Scientist: The target is a DinB family protein from Stenotrophomonas: MNDLVELMRHKRWIDGSYLELATSATLEGKPELQRELLYWLNHIHIVDQIFYCHLIGKAHGFSSTVSDEVPEANDLRECMLDLDESLIALSEQLNSHAAAASISFRFTDGADGRMTRSQMLLHLSTHGLYHLAVSGAHLTKKGIAIPPMLLTTML

The starting binder is a nanobody, numbered sequentially along its chain: EVQLVESGGGLVQPGGSLRLSCTTSTSISRIFILGWYRQAPGKQRELVASILSEGNLNYADSMKGRFTISRDNARNTVFLEMNNLTTEDTAVYYCNAFRLGTRTKAQDYWGQGTQVTVSS

All structures and binding outcomes here come from prediction, not from measurement.

The first trial is F to L at position 98, in the binder's CDR3, where the ring rests on target I56 and K58. Does binding get worse or better?

Colleague: Worse, most likely. The variant has no reliable pose to inspect, but leucine may cover that patch less well than a broad ring. The starting design remains the current lead.

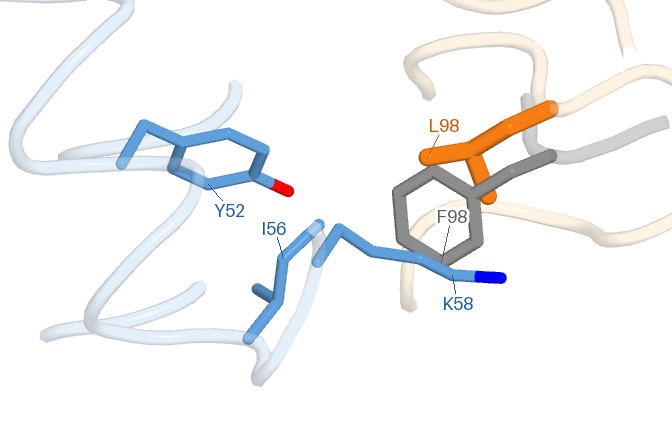
F to L at position 98 near target Y52, I56 and K58, with the old side chain gray, the new one orange and target residues blue. Here and below, any dashes link polar atoms that lie close in one sampled model; a bond that most other predictions lack is treated as absent in the text.

Scientist: In CDR2, binder N58 touches target A59 and hydrogen-bonds to the backbone of G61. Does N to Y at position 58 weaken or strengthen binding?

Colleague: It strengthens predicted binding. Tyrosine gives up the hydrogen bond and lies against target A59 and H60, suggesting that a ring suits this loop better than a small amide. The substitution is carried forward.

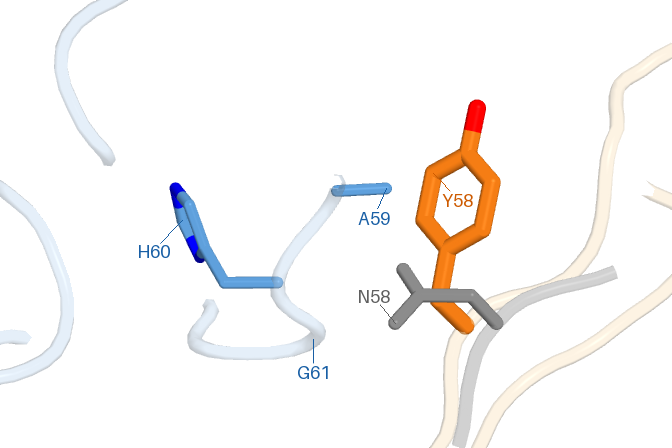
N to Y at position 58, with target A59, H60 and G61.

Scientist: Binder D108, in CDR3, forms a salt bridge with target K58. What is the expected outcome of D to R at position 108?

Colleague: Probably greatly diminished binding, so D108 stays. No dependable pose emerges, but reversing the charge presumably turns attraction to the lysine into repulsion.

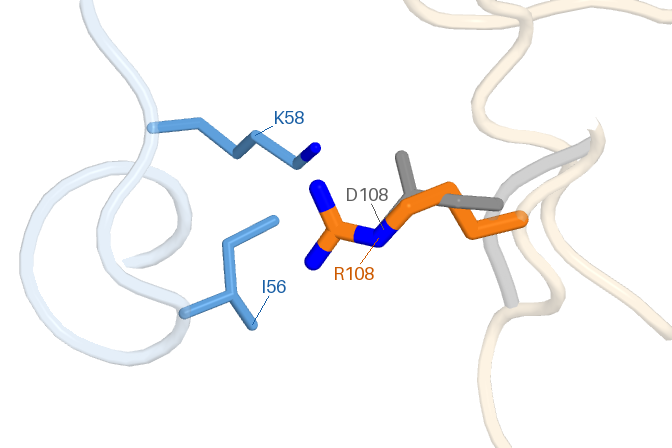
D to R at position 108, laid onto the earlier design's pose, with target I56 and K58.

Scientist: In CDR1, binder F32 sits against Q49, Y52 and C53 on a target helix. Is binding worse or better with F to V at position 32?

Colleague: Much worse, most likely, and F32 is kept. The variant cannot be placed with confidence. A short, branched valine probably cannot span the surface that the ring covers.

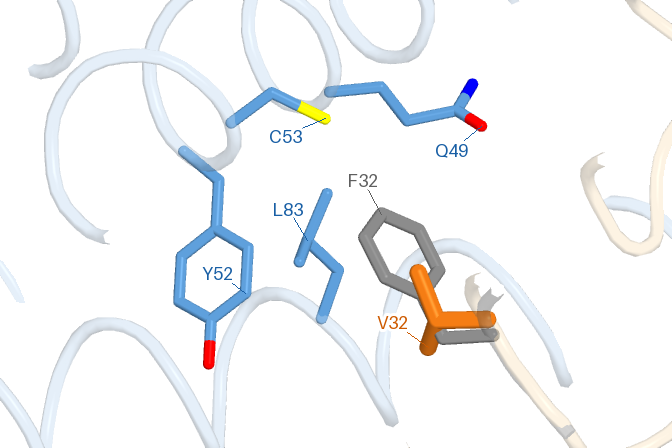
F to V at position 32, laid onto the earlier design's pose, with target Q49, Y52, C53 and L83.

Scientist: Binder S53, in CDR2, makes no consistent contact with the target. Does S to R at position 53 weaken or strengthen binding?

Colleague: It strengthens it greatly in the prediction. Arginine forms a salt bridge with target D82, leans on C79 and hydrogen-bonds to that cysteine's backbone. Binder F32 also picks up target L83, and binder E54 meets target C79. The long, positive side chain seems to reach an acidic partner that serine cannot. R53 joins Y58 in the current lead.

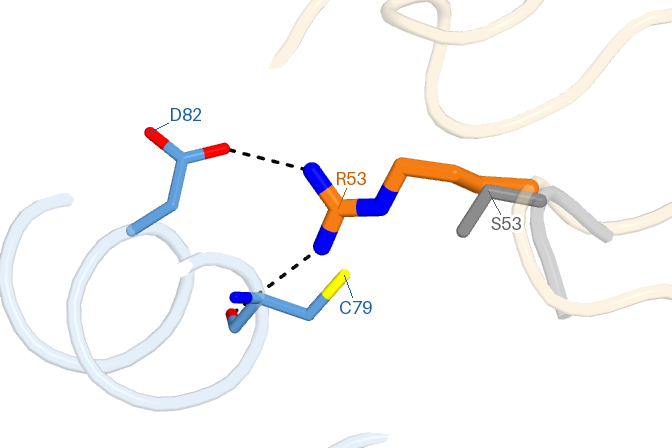
S to R at position 53, with target C79 and D82.

Scientist: Binder I33, in CDR1, rests against target K58. What is the expected outcome of I to M at position 33?

Colleague: Probably unchanged binding. Methionine touches the same lysine. Binder N56 gains hydrogen bonds to the target backbone at G61 and F62, while binder F32 loses target Q49 and L83, so the changes may cancel. I33 stays.

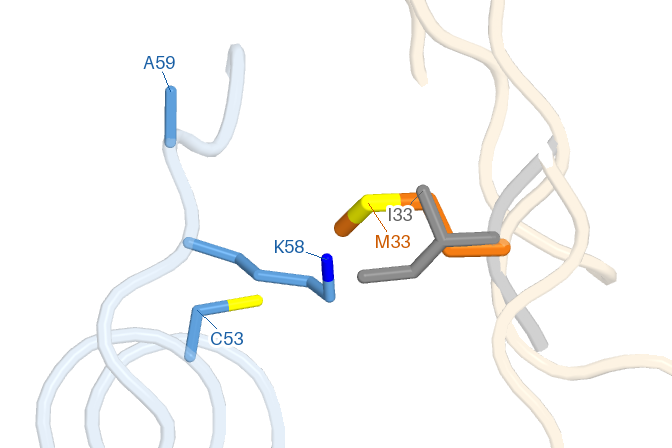
I to M at position 33, with target C53, K58 and A59.

Scientist: Binder K105, in CDR3, only grazes target Q93. Does binding get worse or better with K to S at position 105?

Colleague: Most likely neither. Serine has no lasting target contact. Elsewhere, binder R103 forms a salt bridge with target E92 and binder Q107 hydrogen-bonds to target Y52, while binder F32 and T102 lose target L83 and E85, respectively. Position 105 looks peripheral, and the current lead stands.

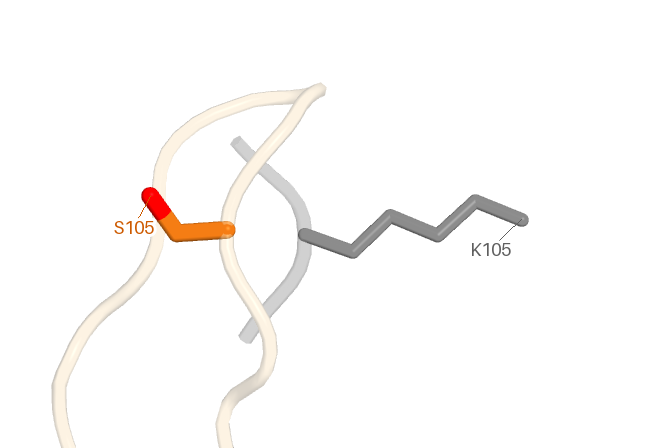
K to S at position 105, with the old binder laid onto the new pose and no target residue near enough to draw.

Scientist: In CDR2, binder N56 lies against target G61 and F62. Does N to H at position 56 weaken or strengthen binding?

Colleague: It is predicted to weaken it. Histidine keeps target F62 but loses G61, perhaps because its ring fits less closely against the loop than the compact amide does. N56 is retained.

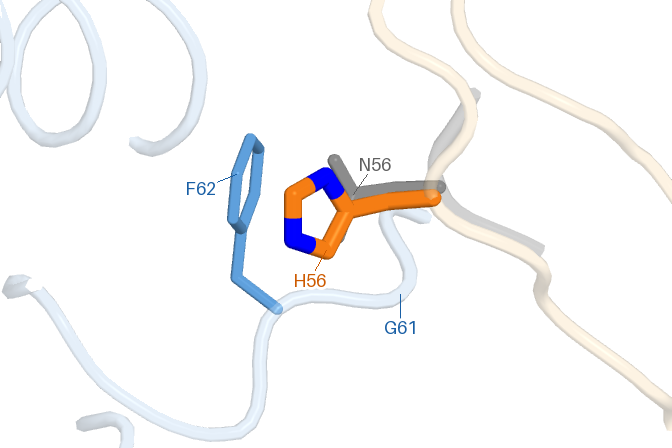
N to H at position 56, with target G61 and F62.

Scientist: Binder R30, in CDR1, makes a salt bridge with target E78. What should we expect from R to K at position 30?

Colleague: Probably unchanged binding. Lysine keeps the positive charge but only brushes target E78, which suggests that this particular bridge contributes little. R30 stays.

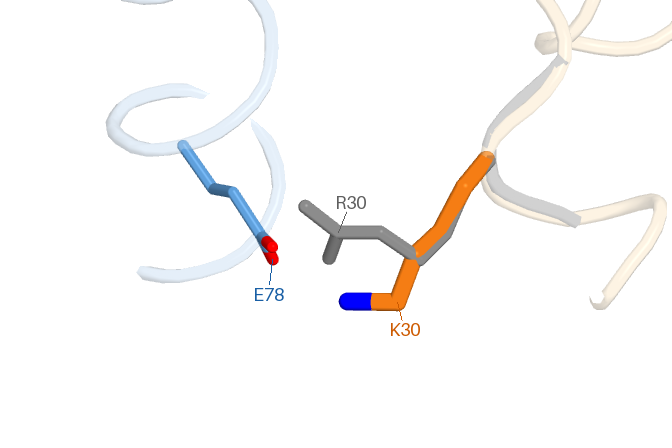
R to K at position 30, with target E78.

Scientist: Binder Y58 contacts target A59 and H60. Is binding worse or better with Y to F at position 58?

Colleague: Most likely neither. Phenylalanine settles against target A59 and G61 on the same loop. The ring therefore seems to matter more than the hydroxyl. The current lead keeps tyrosine.

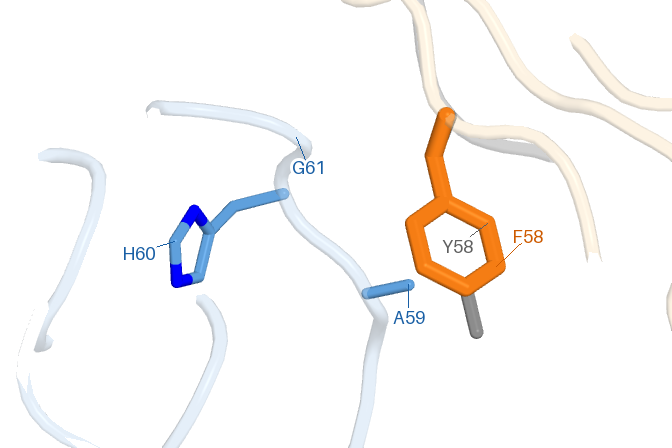
Y to F at position 58, with target A59, H60 and G61.

Scientist: With R53 and Y58 now in the binder, its F98 still rests on target I56 and K58. Does F to L at position 98 weaken or strengthen binding in this setting?

Colleague: It weakens computed binding again. This time leucine has a pose and touches the same target residues, so the contacts alone don't explain the loss. The larger, flat ring may cover them more fully, and F98 stays.

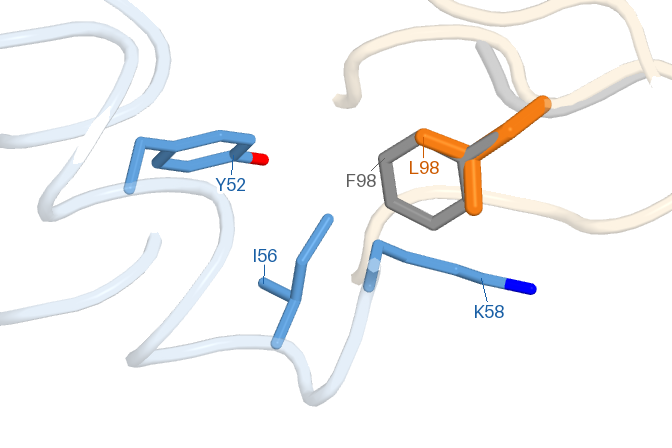
F to L at position 98, with target Y52, I56 and K58.

Scientist: Binder F32 now nestles among target Q49, Y52, C53 and L83. What is the expected outcome of F to H at position 32?

Colleague: Probably sharply diminished binding, with no trustworthy pose. Valine offers hydrophobicity without a ring, and histidine offers a smaller, polar ring. Since both fare badly, the site appears to need bulk and hydrophobicity together. F32 is kept.

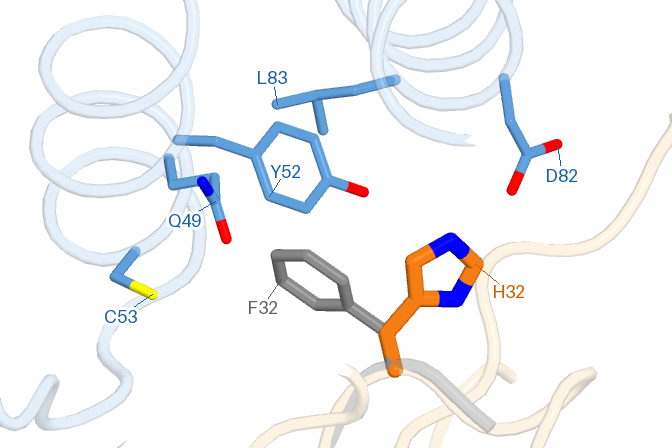
F to H at position 32, laid onto the earlier design's pose, with target Q49, Y52, C53, D82 and L83.

Scientist: In CDR2, binder E54 hydrogen-bonds to target H45 and touches C79. Does binding get worse or better with E to M at position 54?

Colleague: Better, most likely. Methionine loses that hydrogen bond and tucks against target P71, L76 and C79, a nonpolar patch that plausibly suits it better than a charged glutamate. Binder R30 gains a salt bridge with target D82, and binder N56 gains hydrogen bonds to the target backbone at H60 and G61, although binder R53 loses its bond to the backbone of target C79. M54 enters the current lead.

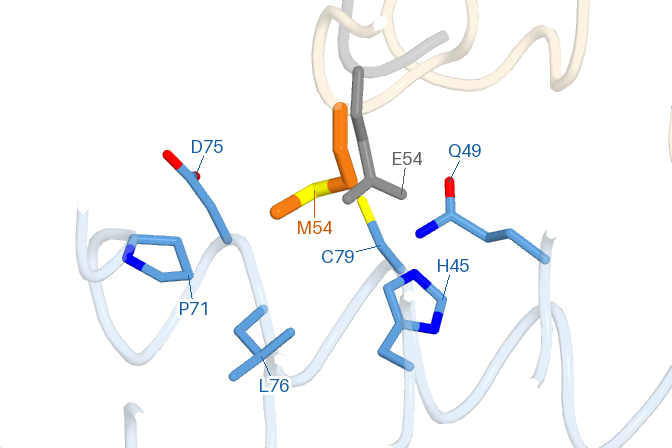
E to M at position 54, with target H45, Q49, P71, D75, L76 and C79.

Scientist: Binder L100, in CDR3, sits among target Y52, D82, L83 and S86. Does L to K at position 100 weaken or strengthen binding?

Colleague: It weakens modelled binding. Lysine keeps those neighbors and even adds a salt bridge to target D82 and a hydrogen bond to S86, but binder F32 loses target Q49 and L83. The new polar bonds may not repay the cost of burying a charge and disturbing nearby packing. L100 stays.

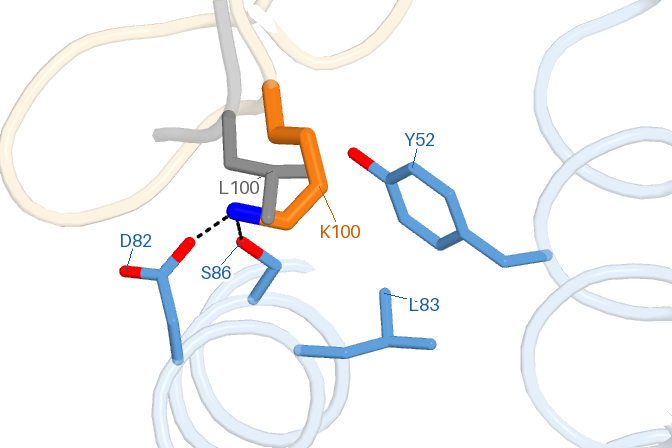
L to K at position 100, with target Y52, D82, L83 and S86.

Scientist: Next along CDR3, binder G101 hydrogen-bonds through its backbone to target S86. What is the expected outcome of G to Y at position 101?

Colleague: Probably unchanged binding. Tyrosine keeps that bond, adds one from its backbone to target Y52, and lies across target A89, L90 and Q93. However, binder F32 loses target L83 and binder T102 loses target E85, possibly offsetting the gains. The substitution is not carried forward.

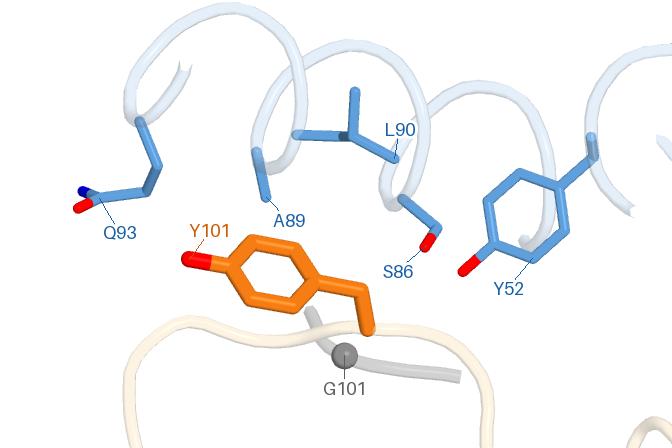
G to Y at position 101, with target Y52, S86, A89, L90 and Q93.

Scientist: Binder K105 still just skims target Q93. Is binding worse or better with K to G at position 105?

Colleague: Most likely neither. Glycine also has only a glancing contact with target Q93. The backbone of binder G101 gains a hydrogen bond to target Y52, while binder T102 loses target E85. As with serine, the lysine side chain seems dispensable, though the current lead keeps it.

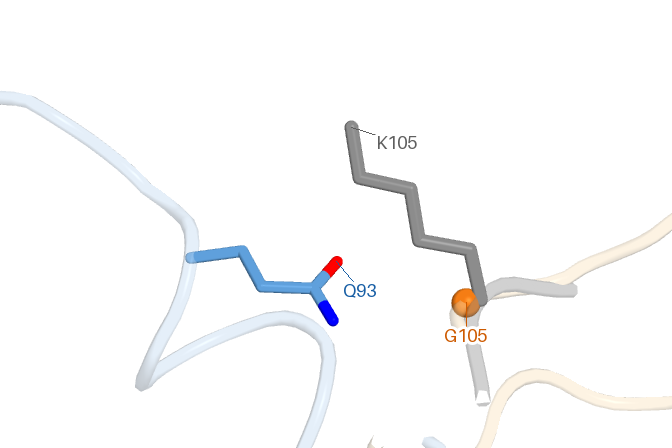
K to G at position 105, with target Q93.

Scientist: In the current lead, binder Y58 rests on target A59 and G61. Does Y to K at position 58 weaken or strengthen binding?

Colleague: It is expected to weaken it, so tyrosine stays. Lysine touches the same target residues, so the contacts give no clear cause. With phenylalanine matching tyrosine, and both asparagine and lysine falling short, the loop seems to prefer a flat aromatic face.

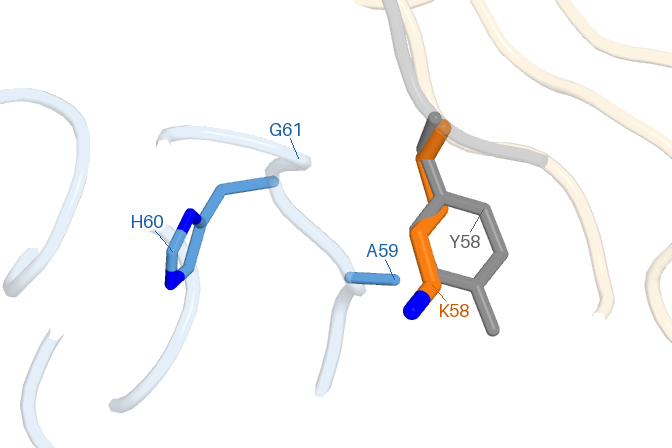
Y to K at position 58, with target A59, H60 and G61.

Scientist: Which design is best overall?

Colleague: The one combining S to R at position 53, E to M at position 54 and N to Y at position 58, all in CDR2. Its predicted binding is far better than the starting design's, and its interface is modelled with confidence.

Its sequence is: EVQLVESGGGLVQPGGSLRLSCTTSTSISRIFILGWYRQAPGKQRELVASILRMGNLYYADSMKGRFTISRDNARNTVFLEMNNLTTEDTAVYYCNAFRLGTRTKAQDYWGQGTQVTVSS

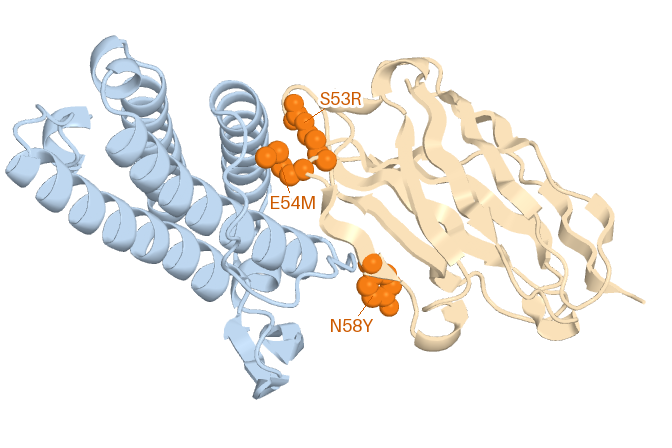
The whole final complex, with the target pale blue, the binder pale orange and the side chains that differ from the start as orange spheres.

Scientist: What does this target want from a binder?

Colleague: The predictions favor a hydrophobic center, with binder F32 and L100 sharing target Y52 and L83, and binder F98 covering target I56 and K58. Around it they favor complementary charges: binder R53 for target D82, and binder D108 for target K58. They also favor a nonpolar methionine at binder position 54 for target P71, L76 and C79. Along the target loop from A59 to F62, they prefer a compact asparagine at binder position 56 and an aromatic ring at 58.

In the binder, they argue against smaller or more polar residues at 32, leucine at 98, histidine at 56, and a positive charge at 58, 100 or 108. Positions 30, 33, 101 and 105 tolerate the substitutions tried without gaining from them, and extra contacts alone do not ensure better predicted binding.